Student: How does a nanobody grip a patch of helices and loops where acidic side chains, which favor water, sit among alanines and other nonpolar residues? The target is an acetylserotonin O-methyltransferase dimerisation domain-containing protein from Verrucomicrobiota, possibly just one domain of it.

Target sequence: MSSRDINLDGTEISVIKALGFGSSDVSGADLIAHCADLPIAELIDCLQGLMGIGYVVSDKSSFYKQEEVQQAHFRVNSGYMKDLREALDPRPEVKKSKRVRRE

Starting nanobody: QVQLQESGGGLVQAGGSLRLSCAASGSTSSIASTGWYRQAPGKEREFVAAISRRGGTLYADSVKGRFTISRDNAKNTVYLQMNSLKPEDTAVYYCAVFMIGSVSLKYWGQGTQVTVSS

Here is the predicted structure of the unmutated complex.
């Protein structure tokens, strides 16, 4: 179920891993430098999507170009840290053949 | 563990050029990207340029067209070629390497002074 299933694509995984789960905000300048292989437009789209669903928070509500991202700060939303940490390091669902494993 | 050694700073006239170097040693295979930052007196450190493991480059708007970041993988060295220098480029320039993983896994050089006289 989408409300209980966190499915992250490769870009989202990379961005969340780069942000980490610390309590300190990460500067957008450090984030774009760390993720320099990621086209800036793709990074912007990814950040906006993660903020829209509430997994990432920022001191800027909107940004459209590299310079605006450089001046912003980001962190993983503390309310989702446990769930996101689990999604990045999943264990097979012991309880039962979760729908991920259905034929 | 990565150690960084910066070089190439100095005094130059406006319009001149300098080439900064950042030589990395240690666990260099785990480096995701390398960046240059600068800090002028009384200002916060600001991003200048970065180059990724795969060669992607990024520049701050204030230096685009004047600065070029490049890498020599055989020497584990990243360069910042700075052309058309202006007095406002005067700052201590720092290289930073970002390790694969979190942004918090980063190492800084000690900095090299660039002074551009008018």
């Amino acid at each position: 179920m989408s409300s209980r299933d966190i499915n992250l694509d490769g870009t989202e995984i990379s961005v969340i891993k780069a942000l980490g789960f610390g309590s300190s905000d990460v500067s957008g300048a450090d984030l774009i430098a760390h993720c320099a292989d990621l086209p800036i437009a793709e990074l912007i789209d990814c950040l906006q999507g993660l903020m829209g669903i509430g997994y990432v928070v920022s001191d800027k509500s909107s940004f459209y170009k590299q310079e605006e991202v450089q001046q912003a700060h980001f962190r993983v939303n503390s309310g989702y840290m446990k769930d996101l940490r689990e999604a990045l390091d999943p264990r097979p669902e012991v309880k039962k053949s979760k729908r991920v494993r259905r034929e | 563990q990565v150690q960084l050694q910066e070089s190439g700073g100095g005094l130059v006239q406006a319009g001149g050029s300098l080439r900064l170097s950042c030589a990395a040693s240690g666990s260099t295979s785990s480096i995701a990207s390398t960046g240059w930052y600068r800090q002028a007196p009384g200002k916060e450190r600001e991003f200048v340029a970065a180059i990724s493991r795969r060669g992607g480059t990024l520049y701050a708007d204030s230096v685009k067209g004047r600065f070029t970041i490049s890498r020599d993988n055989a020497k584990n060295t990243v360069y910042l070629q700075m052309n058309s220098l202006k007095p406002e480029d005067t700052a201590v320039y720092y290289c930073a390497v970002f390790m694969i993983g979190s942004v918090s896994l980063k190492y800084w050089g000690q900095g090299t002074q660039v002074t551009v006289s008018s």

Tutor: It must cover nonpolar surface while giving buried polar groups new partners. All structures and outcomes here are computed, with each mutation judged from a predicted interface rather than a measurement. Numbering runs sequentially along each chain, not by an antibody scheme.

Student: The binder's Leu58, in CDR2, rests against the target's Ile32 and Gln66. What does Leu58Lys do?

Tutor: It gives a far better predicted binder, which becomes the current lead. Lysine lies along the target's Ile32, Ala36 and Ile40 and hydrogen-bonds to the backbone of Ala36 and Leu38. Its hydrocarbon stem probably supplies packing while its amine satisfies exposed carbonyls. Elsewhere, the binder's Ser52 loses a hydrogen bond to the target's Asp37.

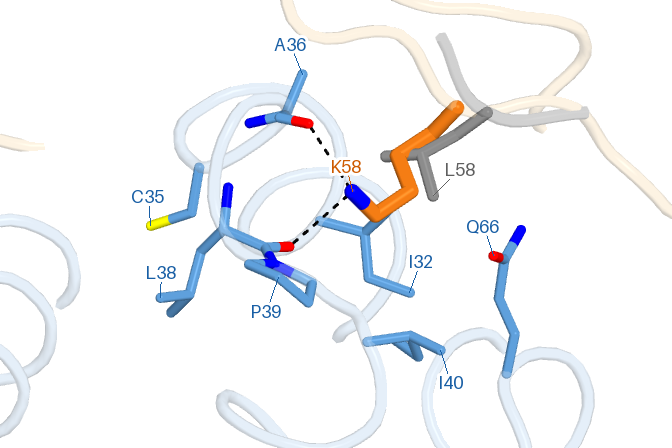
Leu58Lys near the target's Ile32, Ala36, Leu38 and Ile40, with the old side chain gray, the new one orange and target residues blue. In every panel, a dashed line is a polar contact in that particular model; some don't hold up in repeat predictions, and the text doesn't count them.

Student: In CDR3, Ser102 now touches the target's Ala18. What about Ser102Tyr?

Tutor: That is predicted to be advantageous and joins the current lead. The ring settles against the target's Gly20, where the lack of a side chain plausibly leaves backbone to cover. The binder's Ser52 also regains its bond to Asp37, and its Gly56 backbone forms another.

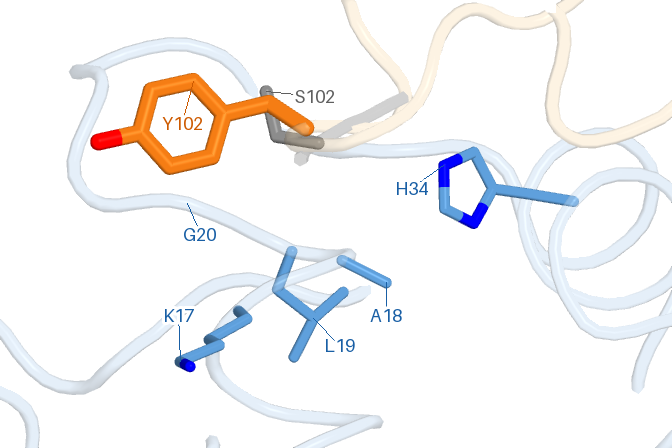
Ser102Tyr beside the target's Ala18 and Gly20.

Student: Tyr59 in CDR2 hydrogen-bonds through its backbone to the target's Gln66. How does Tyr59Arg fare?

Tutor: The variant is a poorer predicted binder, so tyrosine stays. The backbone bond survives, while the binder's Asp61 now touches the target's Glu67. Those like charges may contribute, but the contacts offer no firm explanation.

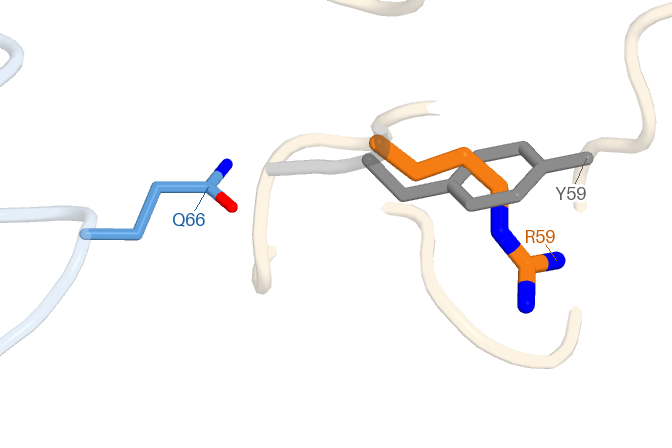
Tyr59Arg with the target's Gln66.

Student: Ala50, also in CDR2, sits against the target's Ala33. And Ala50Leu?

Tutor: It is predicted to be severely damaging, and no reliable binding arrangement emerges. Alanine against alanine suggests a close fit with no room for leucine's branch.

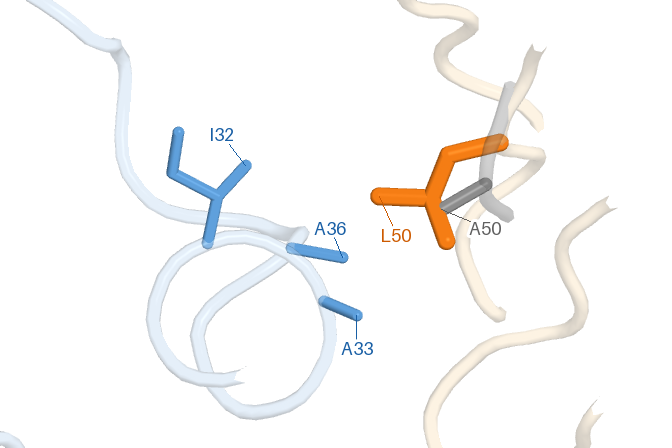
Ala50Leu near the target's Ile32, Ala33 and Ala36.

Student: What happens with Gly56Leu, at the CDR2 glycine whose backbone bonds to the target's Asp37?

Tutor: This is a much poorer predicted binder. The nanobody docks differently, with leucine against the target's Leu8, Glu12 and Tyr55. The original fit may need glycine's compactness or backbone freedom, and the new contacts do not compensate.

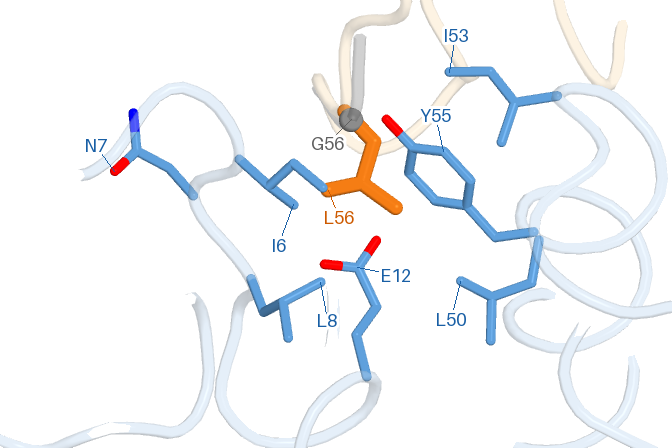
Gly56Leu near the target's Leu8, Glu12 and Tyr55, with the old binder laid onto the new pose.

Student: Ser33 in CDR1 hydrogen-bonds to the backbone of the target's Ala33. What of Ser33Arg?

Tutor: Heavy damage is predicted, and the complex cannot be placed with confidence. Arginine can donate hydrogen bonds too, but is probably too long for a spot so near the target's helix.

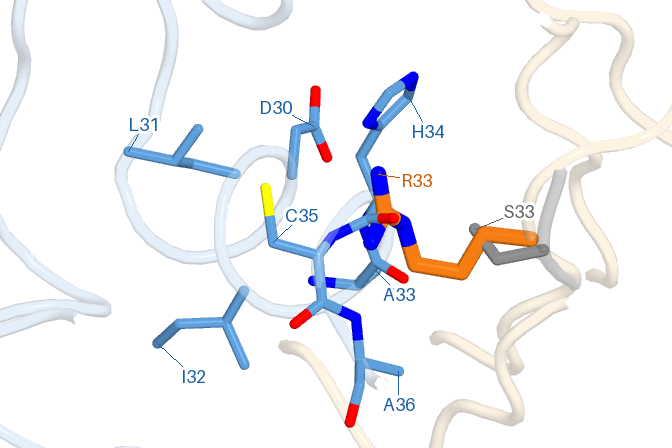
Ser33Arg overlaid on the earlier design's pose, near the target's Ala33 and His34.

Student: Ser52 in CDR2 touches the target's Ala36 and bonds to Asp37. How does Ser52Lys do?

Tutor: It makes a far poorer predicted binder, with no trustworthy pose. Lysine complements aspartate in charge, but this spot seems to accommodate only something much shorter.

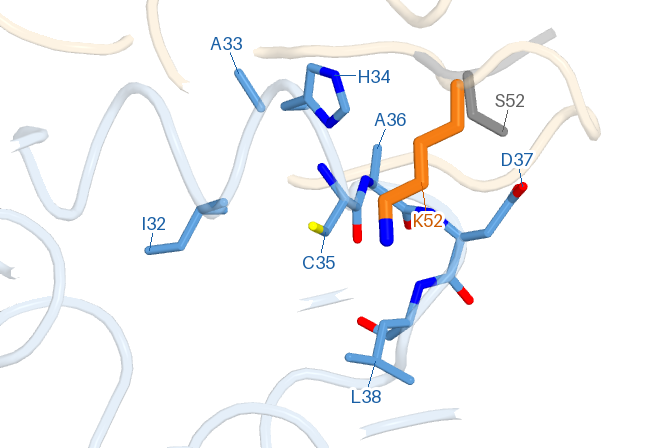
Ser52Lys overlaid on the earlier design's pose, near the target's Ala36 and Asp37.

Student: Phe98 in CDR3 covers the target's Asp30, Ala33 and His34. What does Phe98Leu change?

Tutor: The mutation is predicted to be strongly damaging, leaving no dependable docking. Leucine is nonpolar too, but likely cannot replace a flat ring spanning that face of the helix.

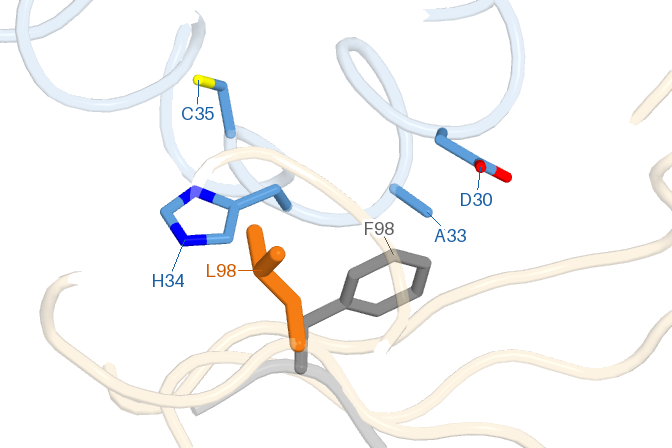
Phe98Leu overlaid on the earlier design's pose, near the target's Asp30, Ala33 and His34.

Student: Back at the binder's Ser33, which bonds to the target's Ala33 backbone, what about Ser33Ala?

Tutor: That yields a poorer predicted binder, though less drastically than arginine. The new alanine touches the target's His34 but cannot make the side-chain hydrogen bond. Together, the variants suggest that both small size and the hydroxyl matter.

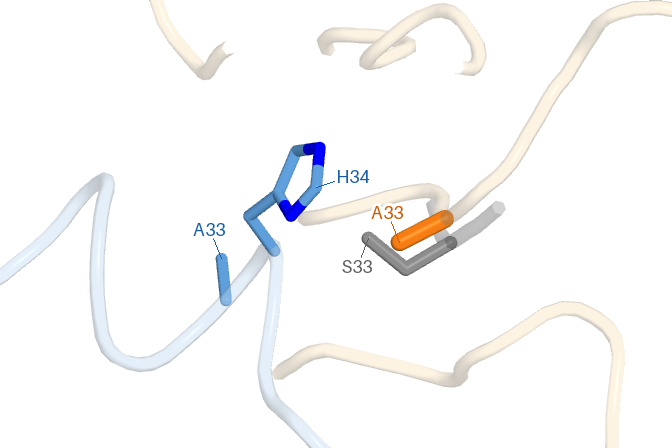
Ser33Ala beside the target's Ala33 and His34.

Student: Gly55 in CDR2 only grazes the target's Asp37. And Gly55Ile?

Tutor: It is predicted to be very damaging, and no convincing complex forms. So light a contact explains little, but the loop may need a backbone shape that branched isoleucine resists.

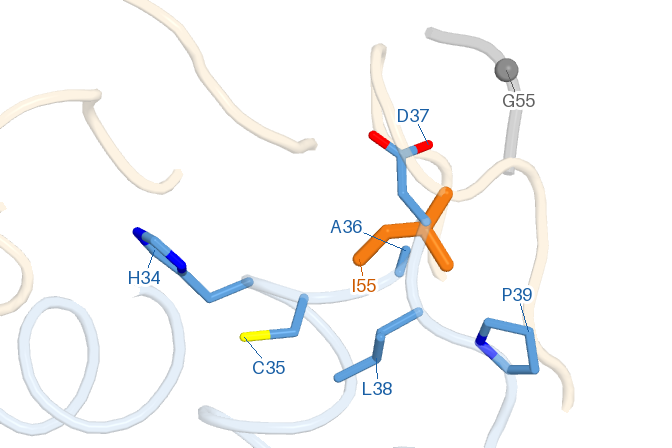
Gly55Ile overlaid on the earlier design's pose, near the target's Ala36, Asp37 and Leu38.

Student: Gly101 in CDR3 makes a backbone hydrogen bond to the target's His34. What comes of Gly101Ser?

Tutor: A poorer predicted binder results. Serine keeps no consistent contact with the target, and the binder's Val103 loses touch with the target's Leu31. Even a small side chain may shift this loop.

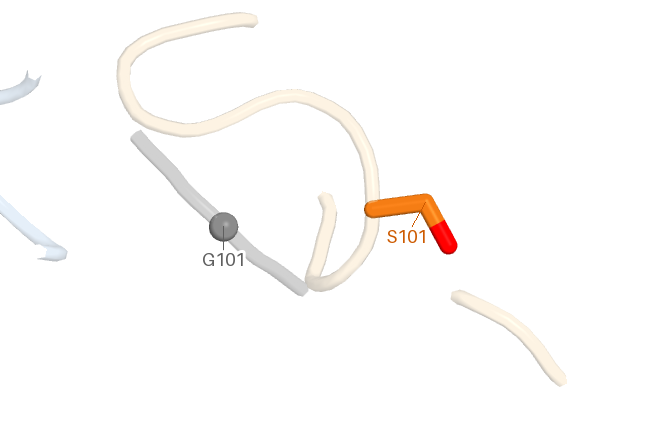
Gly101Ser with the old binder laid onto the new pose and no target residue close enough to draw.

Student: The binder's Lys58 lies along the target's Ile32, Ala36 and Ile40 and bonds to nearby backbone. How does Lys58Tyr compare?

Tutor: It is a much poorer predicted binder, with its placement uncertain. Since leucine also trails lysine, the position appears to want a slender, flexible chain ending in an amine, beyond mere nonpolar bulk.

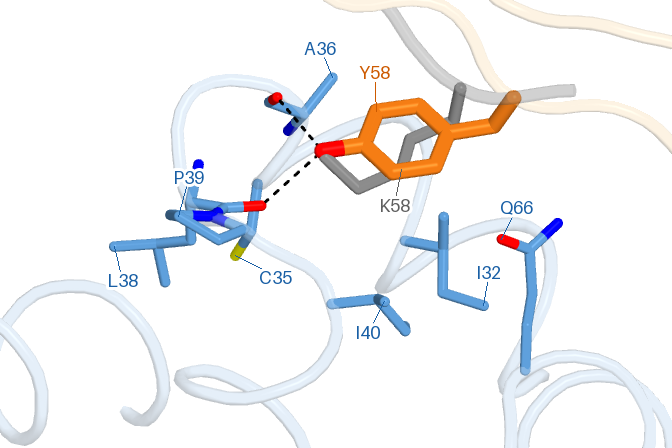
Lys58Tyr near the target's Ile32, Ala36, Leu38 and Ile40.

Student: Lys106 in CDR3 forms a salt bridge with the target's Asp30. What about Lys106Trp?

Tutor: The prediction is severe damage, without a credible pose. Tryptophan cannot balance the aspartate's charge, and its bulk may add to the cost.

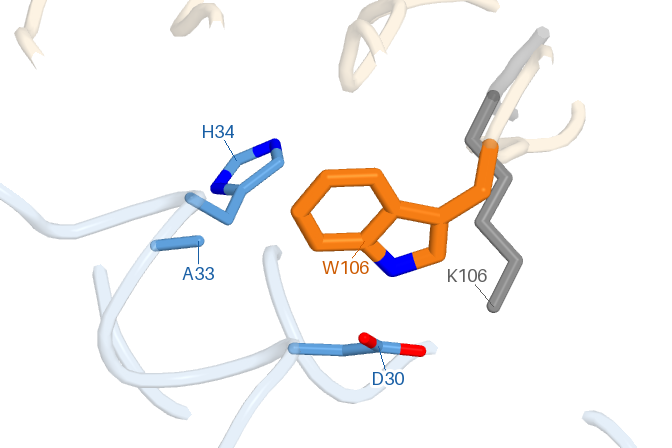
Lys106Trp overlaid on the earlier design's pose, near the target's Asp30 and His34.

Student: Returning to the binder's Phe98, over the target's Asp30, Ala33 and His34, what does Phe98Tyr do?

Tutor: It produces a far poorer predicted binder. The ring keeps those neighbors and even adds a hydrogen bond to Asp30, so the contacts do not explain the loss. Perhaps the hydroxyl crowds an aspartate already served by the binder's Tyr37 and Lys106.

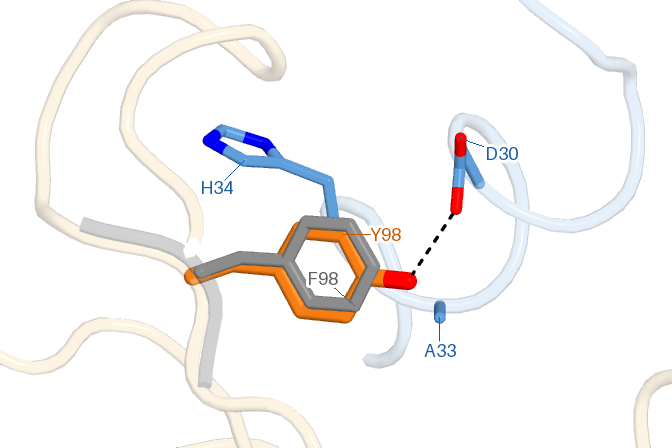
Phe98Tyr against the target's Asp30, Ala33 and His34.

Student: And Phe98Trp, replacing the same ring on that helix?

Tutor: This is predicted to be highly damaging as well. Tryptophan covers the same target residues, and the binder's Tyr37 gains contacts with the target's Ala29 and Asp30 backbone, so no cause is obvious. With smaller, larger and more polar replacements all losing, phenylalanine's particular shape seems important.

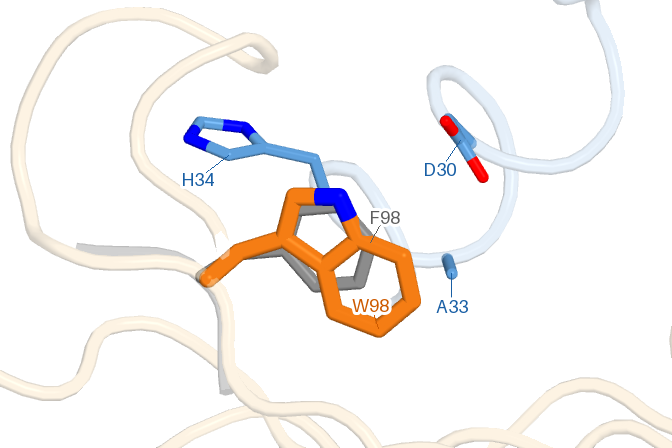
Phe98Trp against the target's Asp30, Ala33 and His34.

Student: Arg54 in CDR2 leans on the target's Asp37. How does Arg54Tyr fare?

Tutor: It is a better predicted binder and becomes the current lead. Tyrosine rests on the same aspartate, so the contacts leave the gain unexplained. Arginine shows no salt bridge there, and a less flexible ring may cover the spot at lower cost.

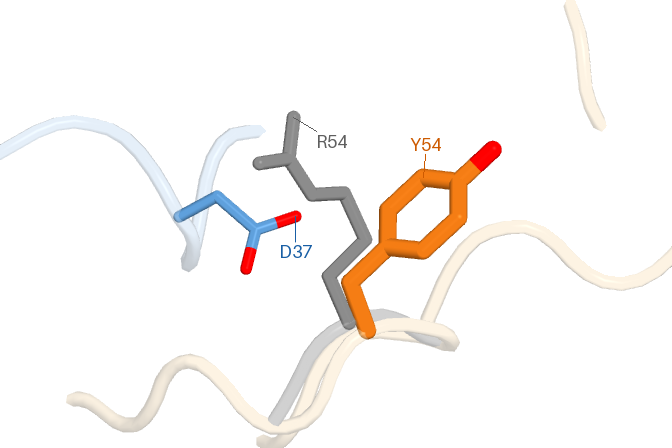
Arg54Tyr beside the target's Asp37.

Student: The binder's Tyr102 lies on the target's Gly20. What about Tyr102Phe?

Tutor: That is predicted to be tolerated, with essentially no change, so the current lead keeps tyrosine. Phenylalanine covers Gly20 too, suggesting that the ring matters more than its hydroxyl.

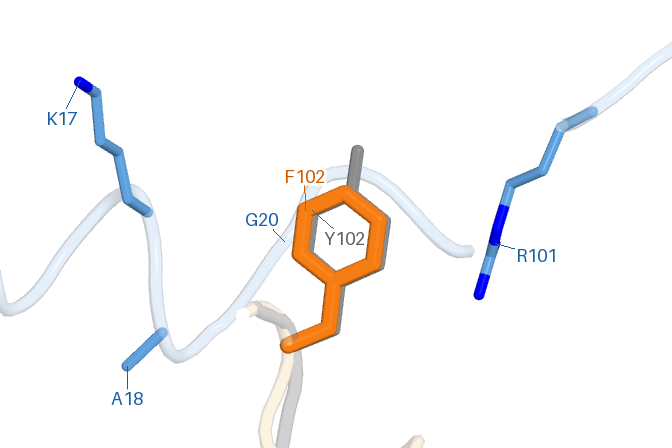
Tyr102Phe near the target's Ala18 and Gly20.

Student: Which design comes out best overall?

Tutor: It is Arg54Tyr/Leu58Lys/Ser102Tyr, a far better predicted binder than the start, with a confidently modelled interface.

Final nanobody: QVQLQESGGGLVQAGGSLRLSCAASGSTSSIASTGWYRQAPGKEREFVAAISRYGGTKYADSVKGRFTISRDNAKNTVYLQMNSLKPEDTAVYYCAVFMIGYVSLKYWGQGTQVTVSS

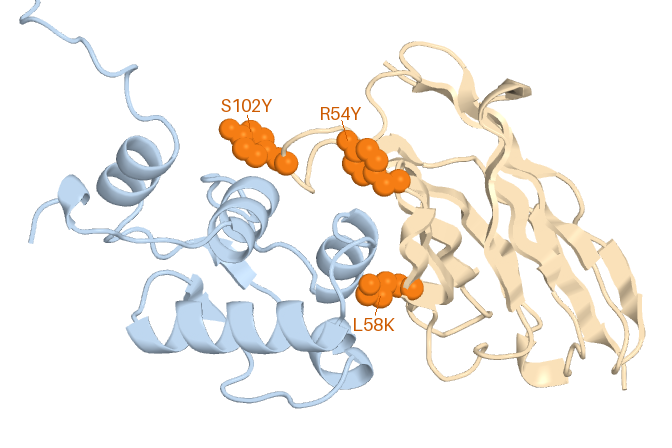
The whole final complex, with the target pale blue, the binder pale orange and side chains that differ from the start as orange spheres.

Student: So what does this target want from a binder?

Tutor: The predictions favor a close fit around the target's stretch from Asp30 to Ile40. On the binder, that means lysine at 58 to reach backbone carbonyls, lysine at 106 to pair with the target's Asp30, and phenylalanine at 98 across the helix. They also favor tyrosine at 54 and 59, and an aromatic ring at 102 over the target's Gly20.

Close in, they favor small binder residues: Ser33 and Ser52 for short hydrogen bonds, Ala50 for packing, and glycines at 55, 56 and 101. They argue against adding bulk at those positions, swapping either lysine for a ring, or assuming that an opposite charge or extra hydrogen bond helps regardless of fit.